# A minibinder on the surface of a Corynebacterium PTS component

The binder covers a surface of a putative PTS system IIABC component from Corynebacterium, where short helices and loops border several strands, and greasy side chains lie among charged ones. The target sequence may represent just one domain of the protein. The structures and the binding changes described here are computed predictions, not measurements.

Target sequence: MTIPLSVRSPLSGTVVNLTQVPDPIFAMGTVGAGVAVIPDPGVEVVHITSPVDGLITRIMPHLFVVQPRSDVSLLVHLGVDTARLRGQGFDAKLSENSAVKQGQVVCSYAPKEIGRMGFDPIVMVVAMQHPQQLLEDVMIAGEPCEQGDRLYSL

Starting binder, 68 residues in three helices: MSKLEKFKKIFVKVYMLADTEKEFEYLRIIMKLVYHAVNNNSIDADKEIQKLIEVLKELYKKLKKRNQ

Co-folded model of the target and the binder:
């Protein structure tokens, strides 16, 4: 019954608390609980991987939702307010209803290009409608992470 | 349940149905208004949040019909 679900980082970077993201949609815990990752500097294209095995239930150039279990949805949101870019700087490689494995590339994006356009390229990794206090093994803010490292468990 | 927690529940429901750049922009504006109401310690914060809850309920109905 209680097999923990490890949520793995979609990218390499530096972990920060969601409360420090400059977007109140995420910082107030409105969508749910999780962390954010600042992409490593100097990388032109980042290949974003799925944090879990599951089903892609939503995908847009700047975000996707993967459902590993009927009661869990994980949102990976690329950048702050980046819906406004209308796909510029992003490349979705899968479609809705794709089955994915943890570590499989879902999309790519260009964090430096997004930054030049005036948008923060930070990536939010959120367990939707999940309370922050129920996350386990949360990676410490300020720590570097590599793609595939566990960010937290559910 | 507090007004803010009620707001968050309806906000997420609408967020899960939103599809267009303009819909996400609208939701961002609504969130900024709630953020300001809460952080400015407004006497009218509950009224402002309740008004935005009603806006979100109407948007939810519209987007739900789109998906049927």
């Amino acid at each position: 019954m209680t097999i923990p679900l490890s949520v793995r980082s979609p990218l390499s970077g530096t972990v920060v608390n969601l409360t420090q993201v400059p977007d109140p949609i995420f910082a107030m815990g409105t969508v749910g609980a999780g962390v954010a990752v600042i992409p490593d500097p100097g990388v032109e294209v980042v290949h974003i991987t799925s944090p879990v095995d599951g089903l892609i239930t939503r995908i847009m150039p700047h975000l996707f939702v993967v459902q590993p279990r009927s009661d869990v949805s994980l949102l990976v949101h690329l950048g702050v307010d980046t819906a406004r870019l209308r796909g510029q700087g992003f490349d979705a490689k899968l479609s809705e209803n794709s089955a994915v494995k943890q570590g499989q590339v879902v999309c790519s994006y260009a964090p430096k290009e997004i930054g030049r356009m005036g948008f923060d390229p930070i990536v939010m990794v959120v367990a939707m409608q999940h309370p922050q206090q129920l996350l386990e093994d949360v990676m410490i803010a300020g720590e570097p992470c590599e793609q595939g490292d566990r960010l937290y468990s559910l | 349940m507090s007004k803010l927690e009620k707001f968050k529940k309806i906000f997420v429901k609408v967020y899960m149905l939103a599809d267009t750049e303009k819909e996400f922009e609208y939701l961002r504006i609504i969130m900024k208004l709630v953020y300001h109401a809460v952080n400015n310690n407004s006497i009218d914060a509950d009224k402002e949040i309740q008004k935005l809850i009603e806006v979100l309920k109407e948007l939810y109905k519209k987007l739900k019909k789109r998906n049927q």

Each round makes one or two changes to the binder and is compared with the parent sequence, the best design up to that point.

## The second helix and its neighbours

Does R28S compromise predicted recognition of the target?

No, predicted recognition improves. Arg28, in the binder's second helix, forms salt bridges with the target's Asp23 and Asp81, whereas serine only grazes Ile25 and Asp81. Those losses do not explain a gain, though a small side chain may let the helix settle more easily. R28S joins the parent sequence.

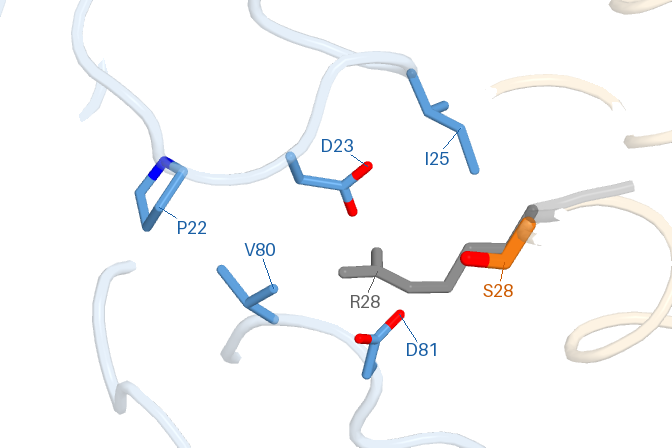
R28S near the target's Asp23, Ile25 and Asp81, with the old side chain gray, the new one orange and target residues blue. Throughout, dashed lines are the polar contacts of just the one model drawn; a bond that most other predictions lack is treated as absent in the text.

Do D19N and M31N push the expected affinity up or down?

Up. In the binder's loop, Asp19 hardly meets the target, while Asn19 hydrogen-bonds to its Arg58. In the second helix, Asn31 keeps methionine's packing against the target's Ile25 and Thr30 and adds hydrogen bonds to Thr30 and the Pro24 backbone. These bonds may outweigh a few contacts lost elsewhere, but neither change can be credited alone. Both are carried forward.

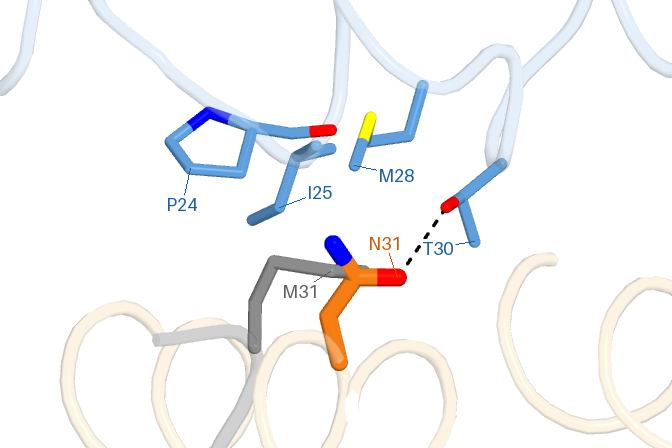
M31N beside the target's Pro24, Ile25, Met28 and Thr30.

What's the verdict on K8L with N31R?

Unfavourable, with much weaker predicted binding. Lys8, in the first helix, rests on the target's Thr30, and leucine extends that contact to Pro24 and Met28. Arg31 trades asparagine's hydrogen bonds for salt bridges with the target's Asp23 and Asp81, and the binder shifts. The long arginine may unseat it, although leucine could share the blame.

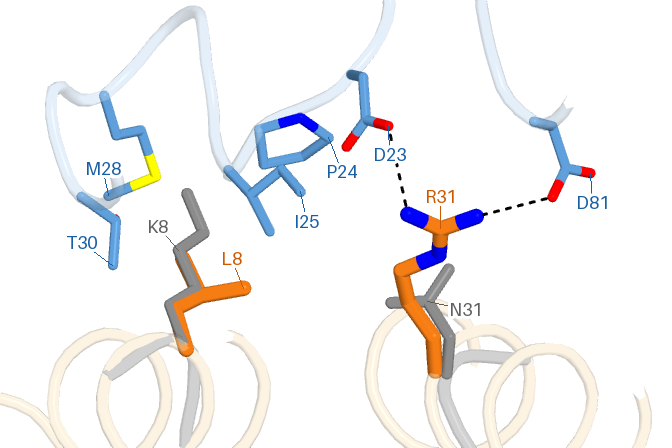
N31R and K8L with the target's Asp23, Pro24, Met28, Thr30 and Asp81.

## Around the binder's loop, and the third helix

How would Y15E with E21Q alter modelled engagement with the target?

It weakens modelled engagement sharply. Tyr15, in the first helix, lies against the target's Ile25, while Glu21, in the second, touches Ala83 and Arg84 and forms a salt bridge with Arg86. The variant has no reliable placement. Putting a charge on a greasy patch or removing the salt bridge could each be responsible.

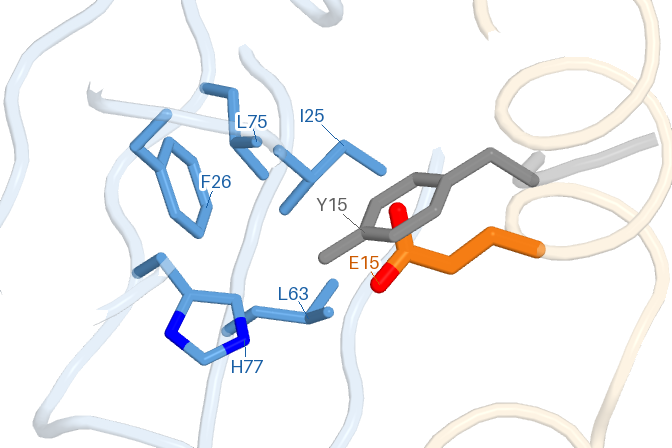
Y15E among the target's Ile25, Phe26, Leu63, Leu75 and His77.

Does A18W compromise computed recognition?

Yes, severely, in the prediction. Both residues at this loop position hydrogen-bond through their backbone to the target's Arg58. Tryptophan also leans on the target's Met60, while the binder's Phe24 loses Met60 and its Asn19 loses the bond to Arg58. The large ring seems to displace its neighbours.

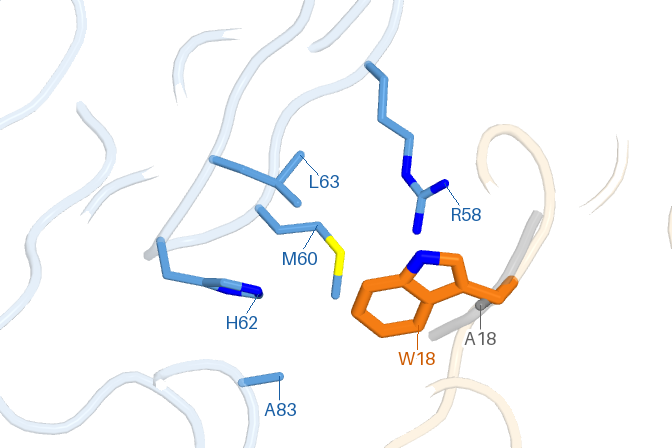
A18W near the target's Arg58, Met60 and His62.

Would you expect K57E to move affinity up or down?

Neither direction, the prediction suggests. Position 57 is in the third helix, and neither lysine nor glutamate keeps contact with the target, which probably makes the charge reversal harmless. Like any tie, this leaves the parent sequence in place.

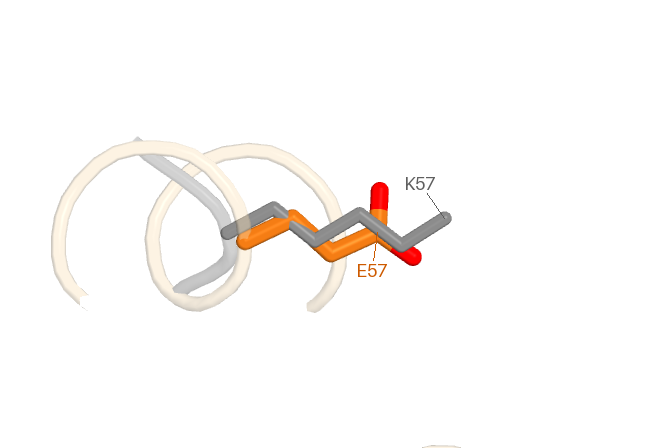
K57E, with no target residue close enough to draw.

What's the verdict on Y15F with K32L?

Neutral, with predicted binding about the same. Phe15 keeps tyrosine's backbone bond to the target's Arg58 and packs against Leu63 and Leu75 instead of Ile25. In the second helix, Leu32 only brushes the target's Pro24, on which lysine rests. Neither the tyrosine hydroxyl nor the lysine contact appears essential.

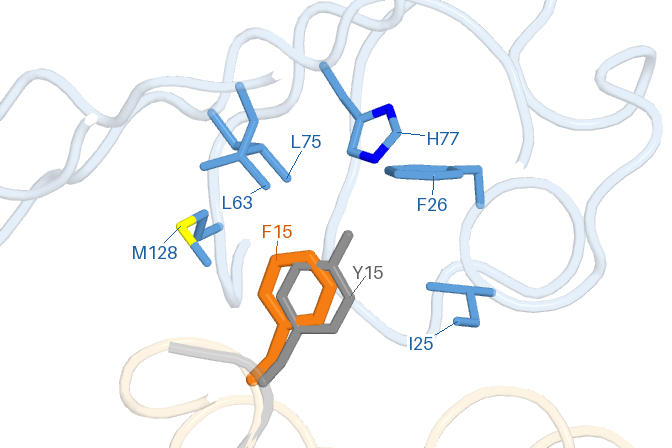
Y15F amid the target's Ile25, Leu63 and Leu75.

How would L59F affect engagement in the model?

It leaves modelled engagement essentially unchanged. Neither side chain at this third-helix position has lasting contact with the target. The binder's Phe11 picks up the target's Val31, with no evident benefit.

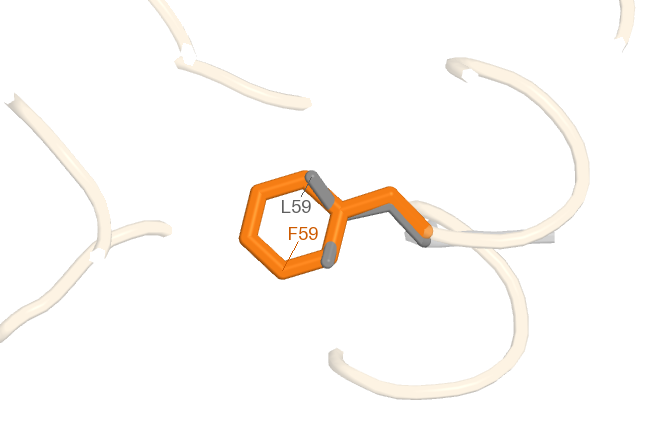
L59F, with no target residue within drawing range.

## The start of the second helix

Does E21F compromise predicted recognition?

Yes, predicted recognition is badly compromised. Glutamate suits a site beside the target's Arg84 and Arg86, forming a salt bridge with the latter. With a bulky, uncharged ring there, no dependable pose emerges. This single change shows that the position matters, probably through charge and fit.

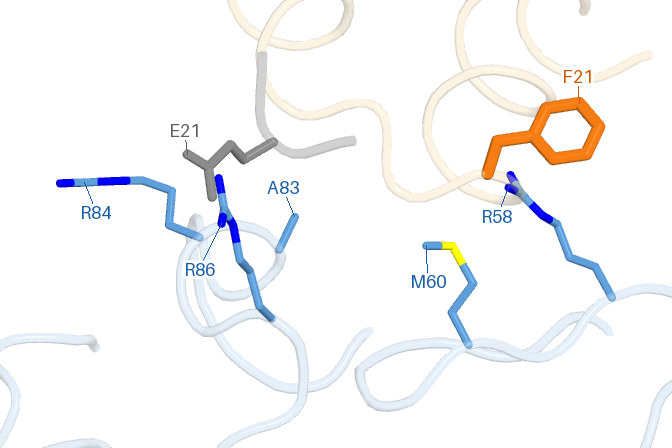
E21F overlaid on the parent's pose, near the target's Ala83, Arg84 and Arg86.

In your view, do E21D and F24S push the computed affinity up or down?

Down, a long way. The shorter Asp21 stays negative but pairs with the target's Arg84 instead of Arg86. Ser24 gives up phenylalanine's packing on the target's Met60 and Ala83 and scarcely reaches Asp81. The binder's Ala18 also loses its bond to Arg58. Keeping the charge is apparently not enough in this pair, though the two effects cannot be separated.

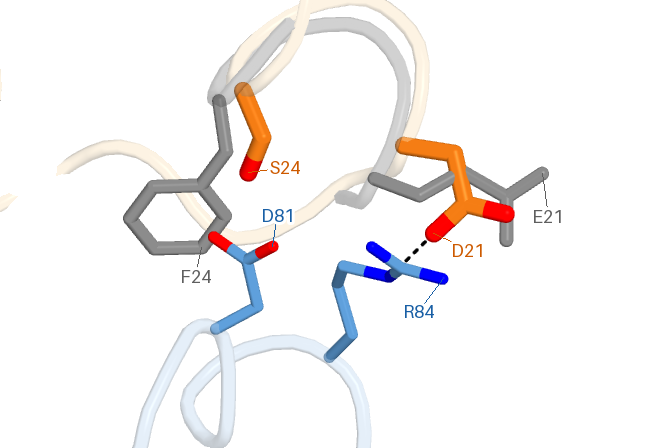
E21D and F24S beside the target's Asp81 and Arg84.

What's the verdict on F24Y with L27D?

Unfavourable, as predicted binding is far weaker. In the parent sequence, Phe24 nestles against the target's Met60 and Ala83, and Leu27 just skims Ile25. The variant cannot be placed with confidence. The added hydroxyl may not fit, or aspartate may destabilize the helix or be repelled by nearby target acids.

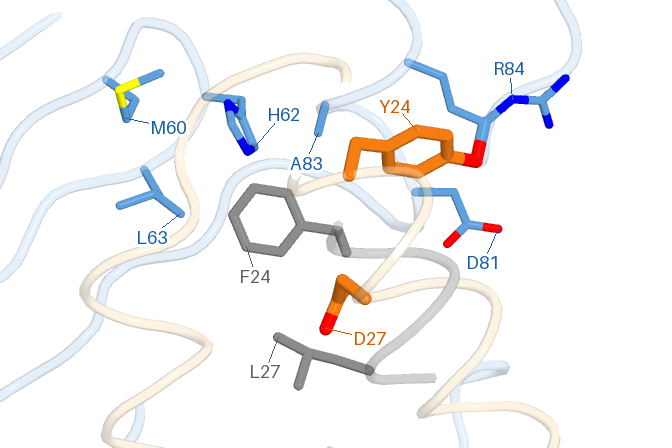
F24Y and L27D near the target's Met60, His62, Asp81 and Ala83.

## The third helix and the face toward Ile25 and Thr30 of the target

How would K61E alter predicted engagement?

It leaves predicted engagement much as it is. This third-helix position makes no consistent target contact with either charge, so it likely lies outside the interface.

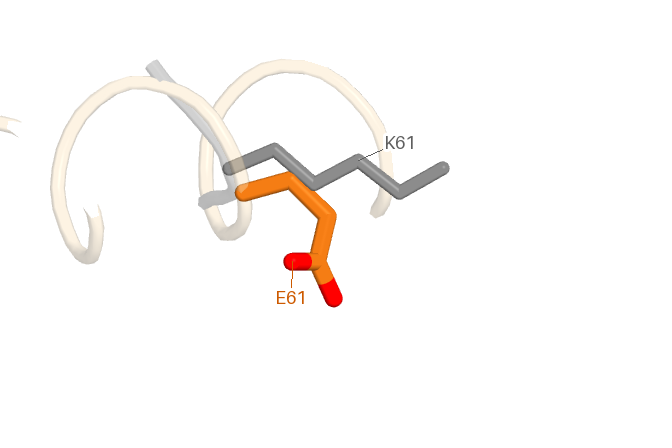
K61E, with no target residue near enough to show.

Does N31I compromise recognition in the model?

Yes, modelled recognition suffers greatly. Isoleucine packs against the target's Pro24, Ile25 and Thr30, but cannot make asparagine's side-chain hydrogen bonds. The binder's Lys32 also slips off Pro24. Methionine and arginine miss those same bonds, which suggests that this spot favours a compact polar group over greasy packing alone.

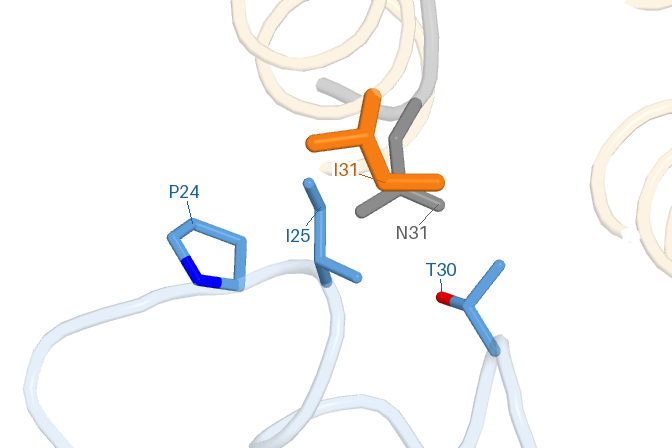
N31I against the target's Pro24, Ile25 and Thr30.

Which way does M16L push the expected affinity?

Neither way, it seems. At the end of the first helix, leucine keeps methionine's backbone bond to the target's Arg58 and its contact with Met128, dropping only Val65. Either hydrophobic side chain appears adequate.

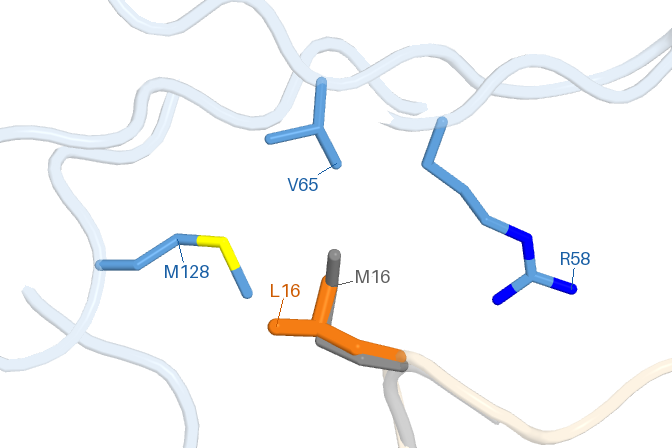
M16L beside the target's Arg58, Val65 and Met128.

What's the verdict on F11Q with S28V?

Unfavourable, with a large predicted loss of binding. Phe11, in the first helix, covers the target's Ile25 and Thr30, while Ser28 only grazes Ile25. No trustworthy pose results. Losing the ring's hydrophobic cover is a plausible cause, but valine may also crowd the second helix.

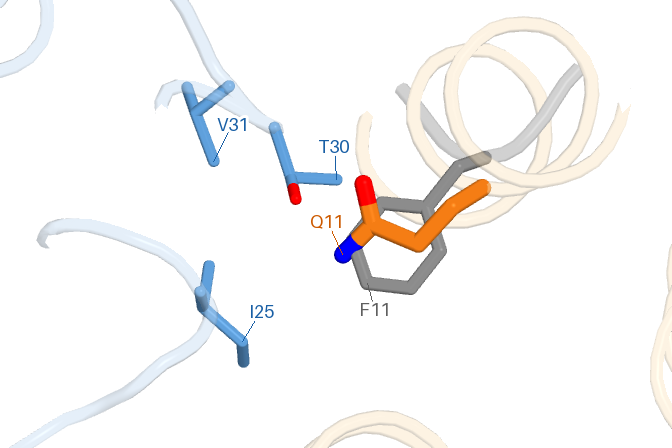
F11Q near the target's Ile25, Thr30 and Val31.

How would K8R affect computed engagement?

Computed engagement stays about level. Arginine keeps lysine's charge and its contact with the target's Thr30, and adds a hydrogen bond to the Met28 backbone. That bond may be too exposed to water to add much.

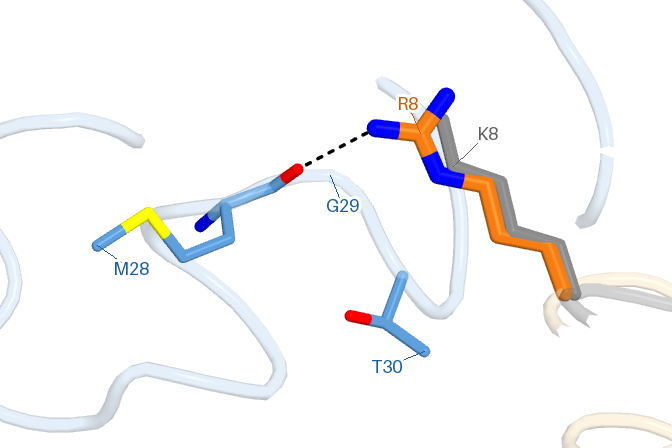
K8R alongside the target's Met28, Gly29 and Thr30.

Does Y35F compromise predicted recognition?

No, predicted recognition is largely unaffected. Tyr35, in the second helix, hydrogen-bonds to the target's Thr30 and Met28 backbone. Phenylalanine loses both bonds but still lies on Met28, so the hydroxyl seems dispensable.

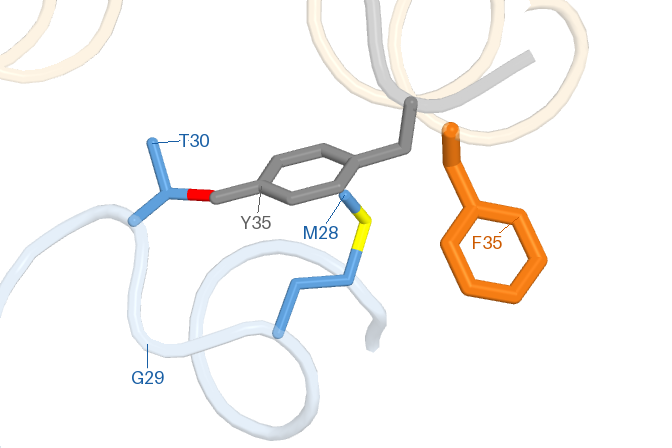
Y35F by the target's Met28, Gly29 and Thr30.

Do you think E21L and N31P push modelled affinity up or down?

Down, steeply, in the model. Leucine cannot form Glu21's salt bridge with the target's Arg86. Proline cannot reproduce Asn31's bonds to the target's Pro24 and Thr30, and tends to break helices. With no credible pose to inspect, either or both could be the cause.

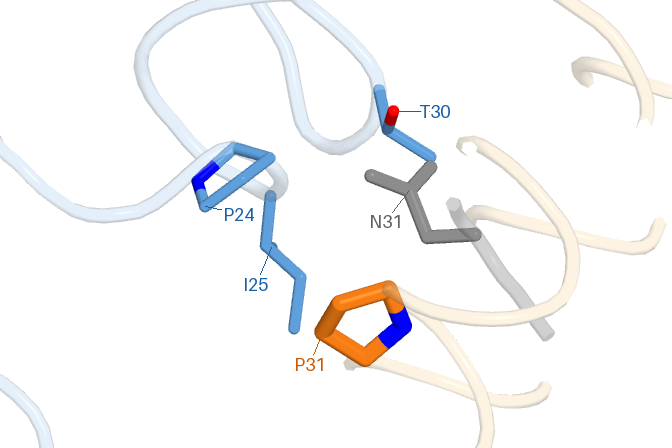
N31P overlaid on the parent's pose, near the target's Pro24, Ile25 and Thr30.

What's the verdict on V12A with N19S?

Neutral, with little difference in predicted binding. In the first helix, Ala12 keeps valine's contact with the target's Gln129 but loses Val31, which the binder's Phe11 and Tyr15 take up. Ser19 drops the hydrogen bond to the target's Arg58. That bond seems optional, hinting that M31N matters more than D19N in the second round.

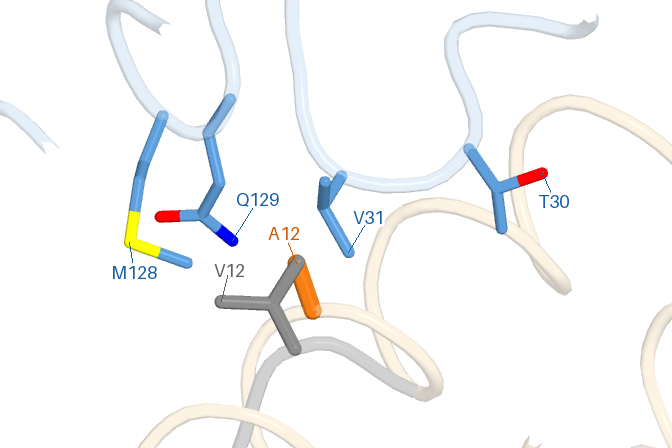
V12A near the target's Thr30, Val31 and Gln129.

## The whole interface

The best design carries D19N, R28S and M31N. It is predicted to bind better than the starting binder, and its modelled interface is a confident one.

Final sequence: MSKLEKFKKIFVKVYMLANTEKEFEYLSIINKLVYHAVNNNSIDADKEIQKLIEVLKELYKKLKKRNQ

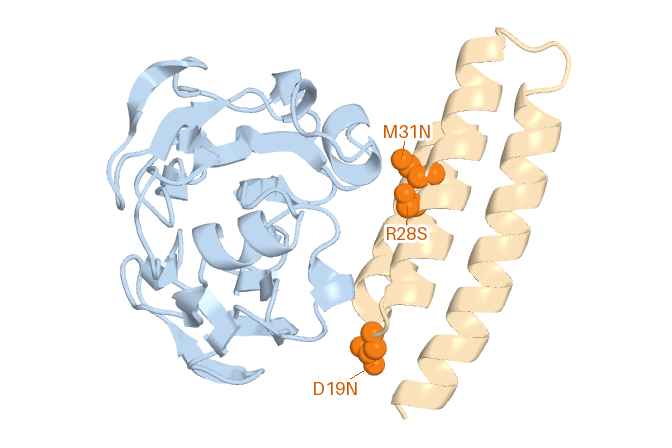
The final complex, with the target pale blue, the binder pale orange and the side chains that differ from the start as orange spheres.

What does this target want from a binder?

The predictions favour asparagine at binder position 31, bonding to the target's Pro24 backbone and Thr30, and glutamate at 21, reaching Arg86. They prefer serine to arginine at 28, and small alanine to tryptophan at 18, where the backbone meets the target's Arg58. Rings at binder positions 11, 15 and 24 cover the target's Ile25, Thr30 and Met60 and look worth keeping, although the evidence comes from paired changes.

Conservative substitutions at 8, 16 and 35 are tolerated, as are the changes tried in the third helix. The predictions argue against bulk at 18, losing the acid at 21, and replacing the polar side chain at 31 with a greasy one. Designs that form salt bridges with the target's Asp23 and Asp81 show no predicted advantage.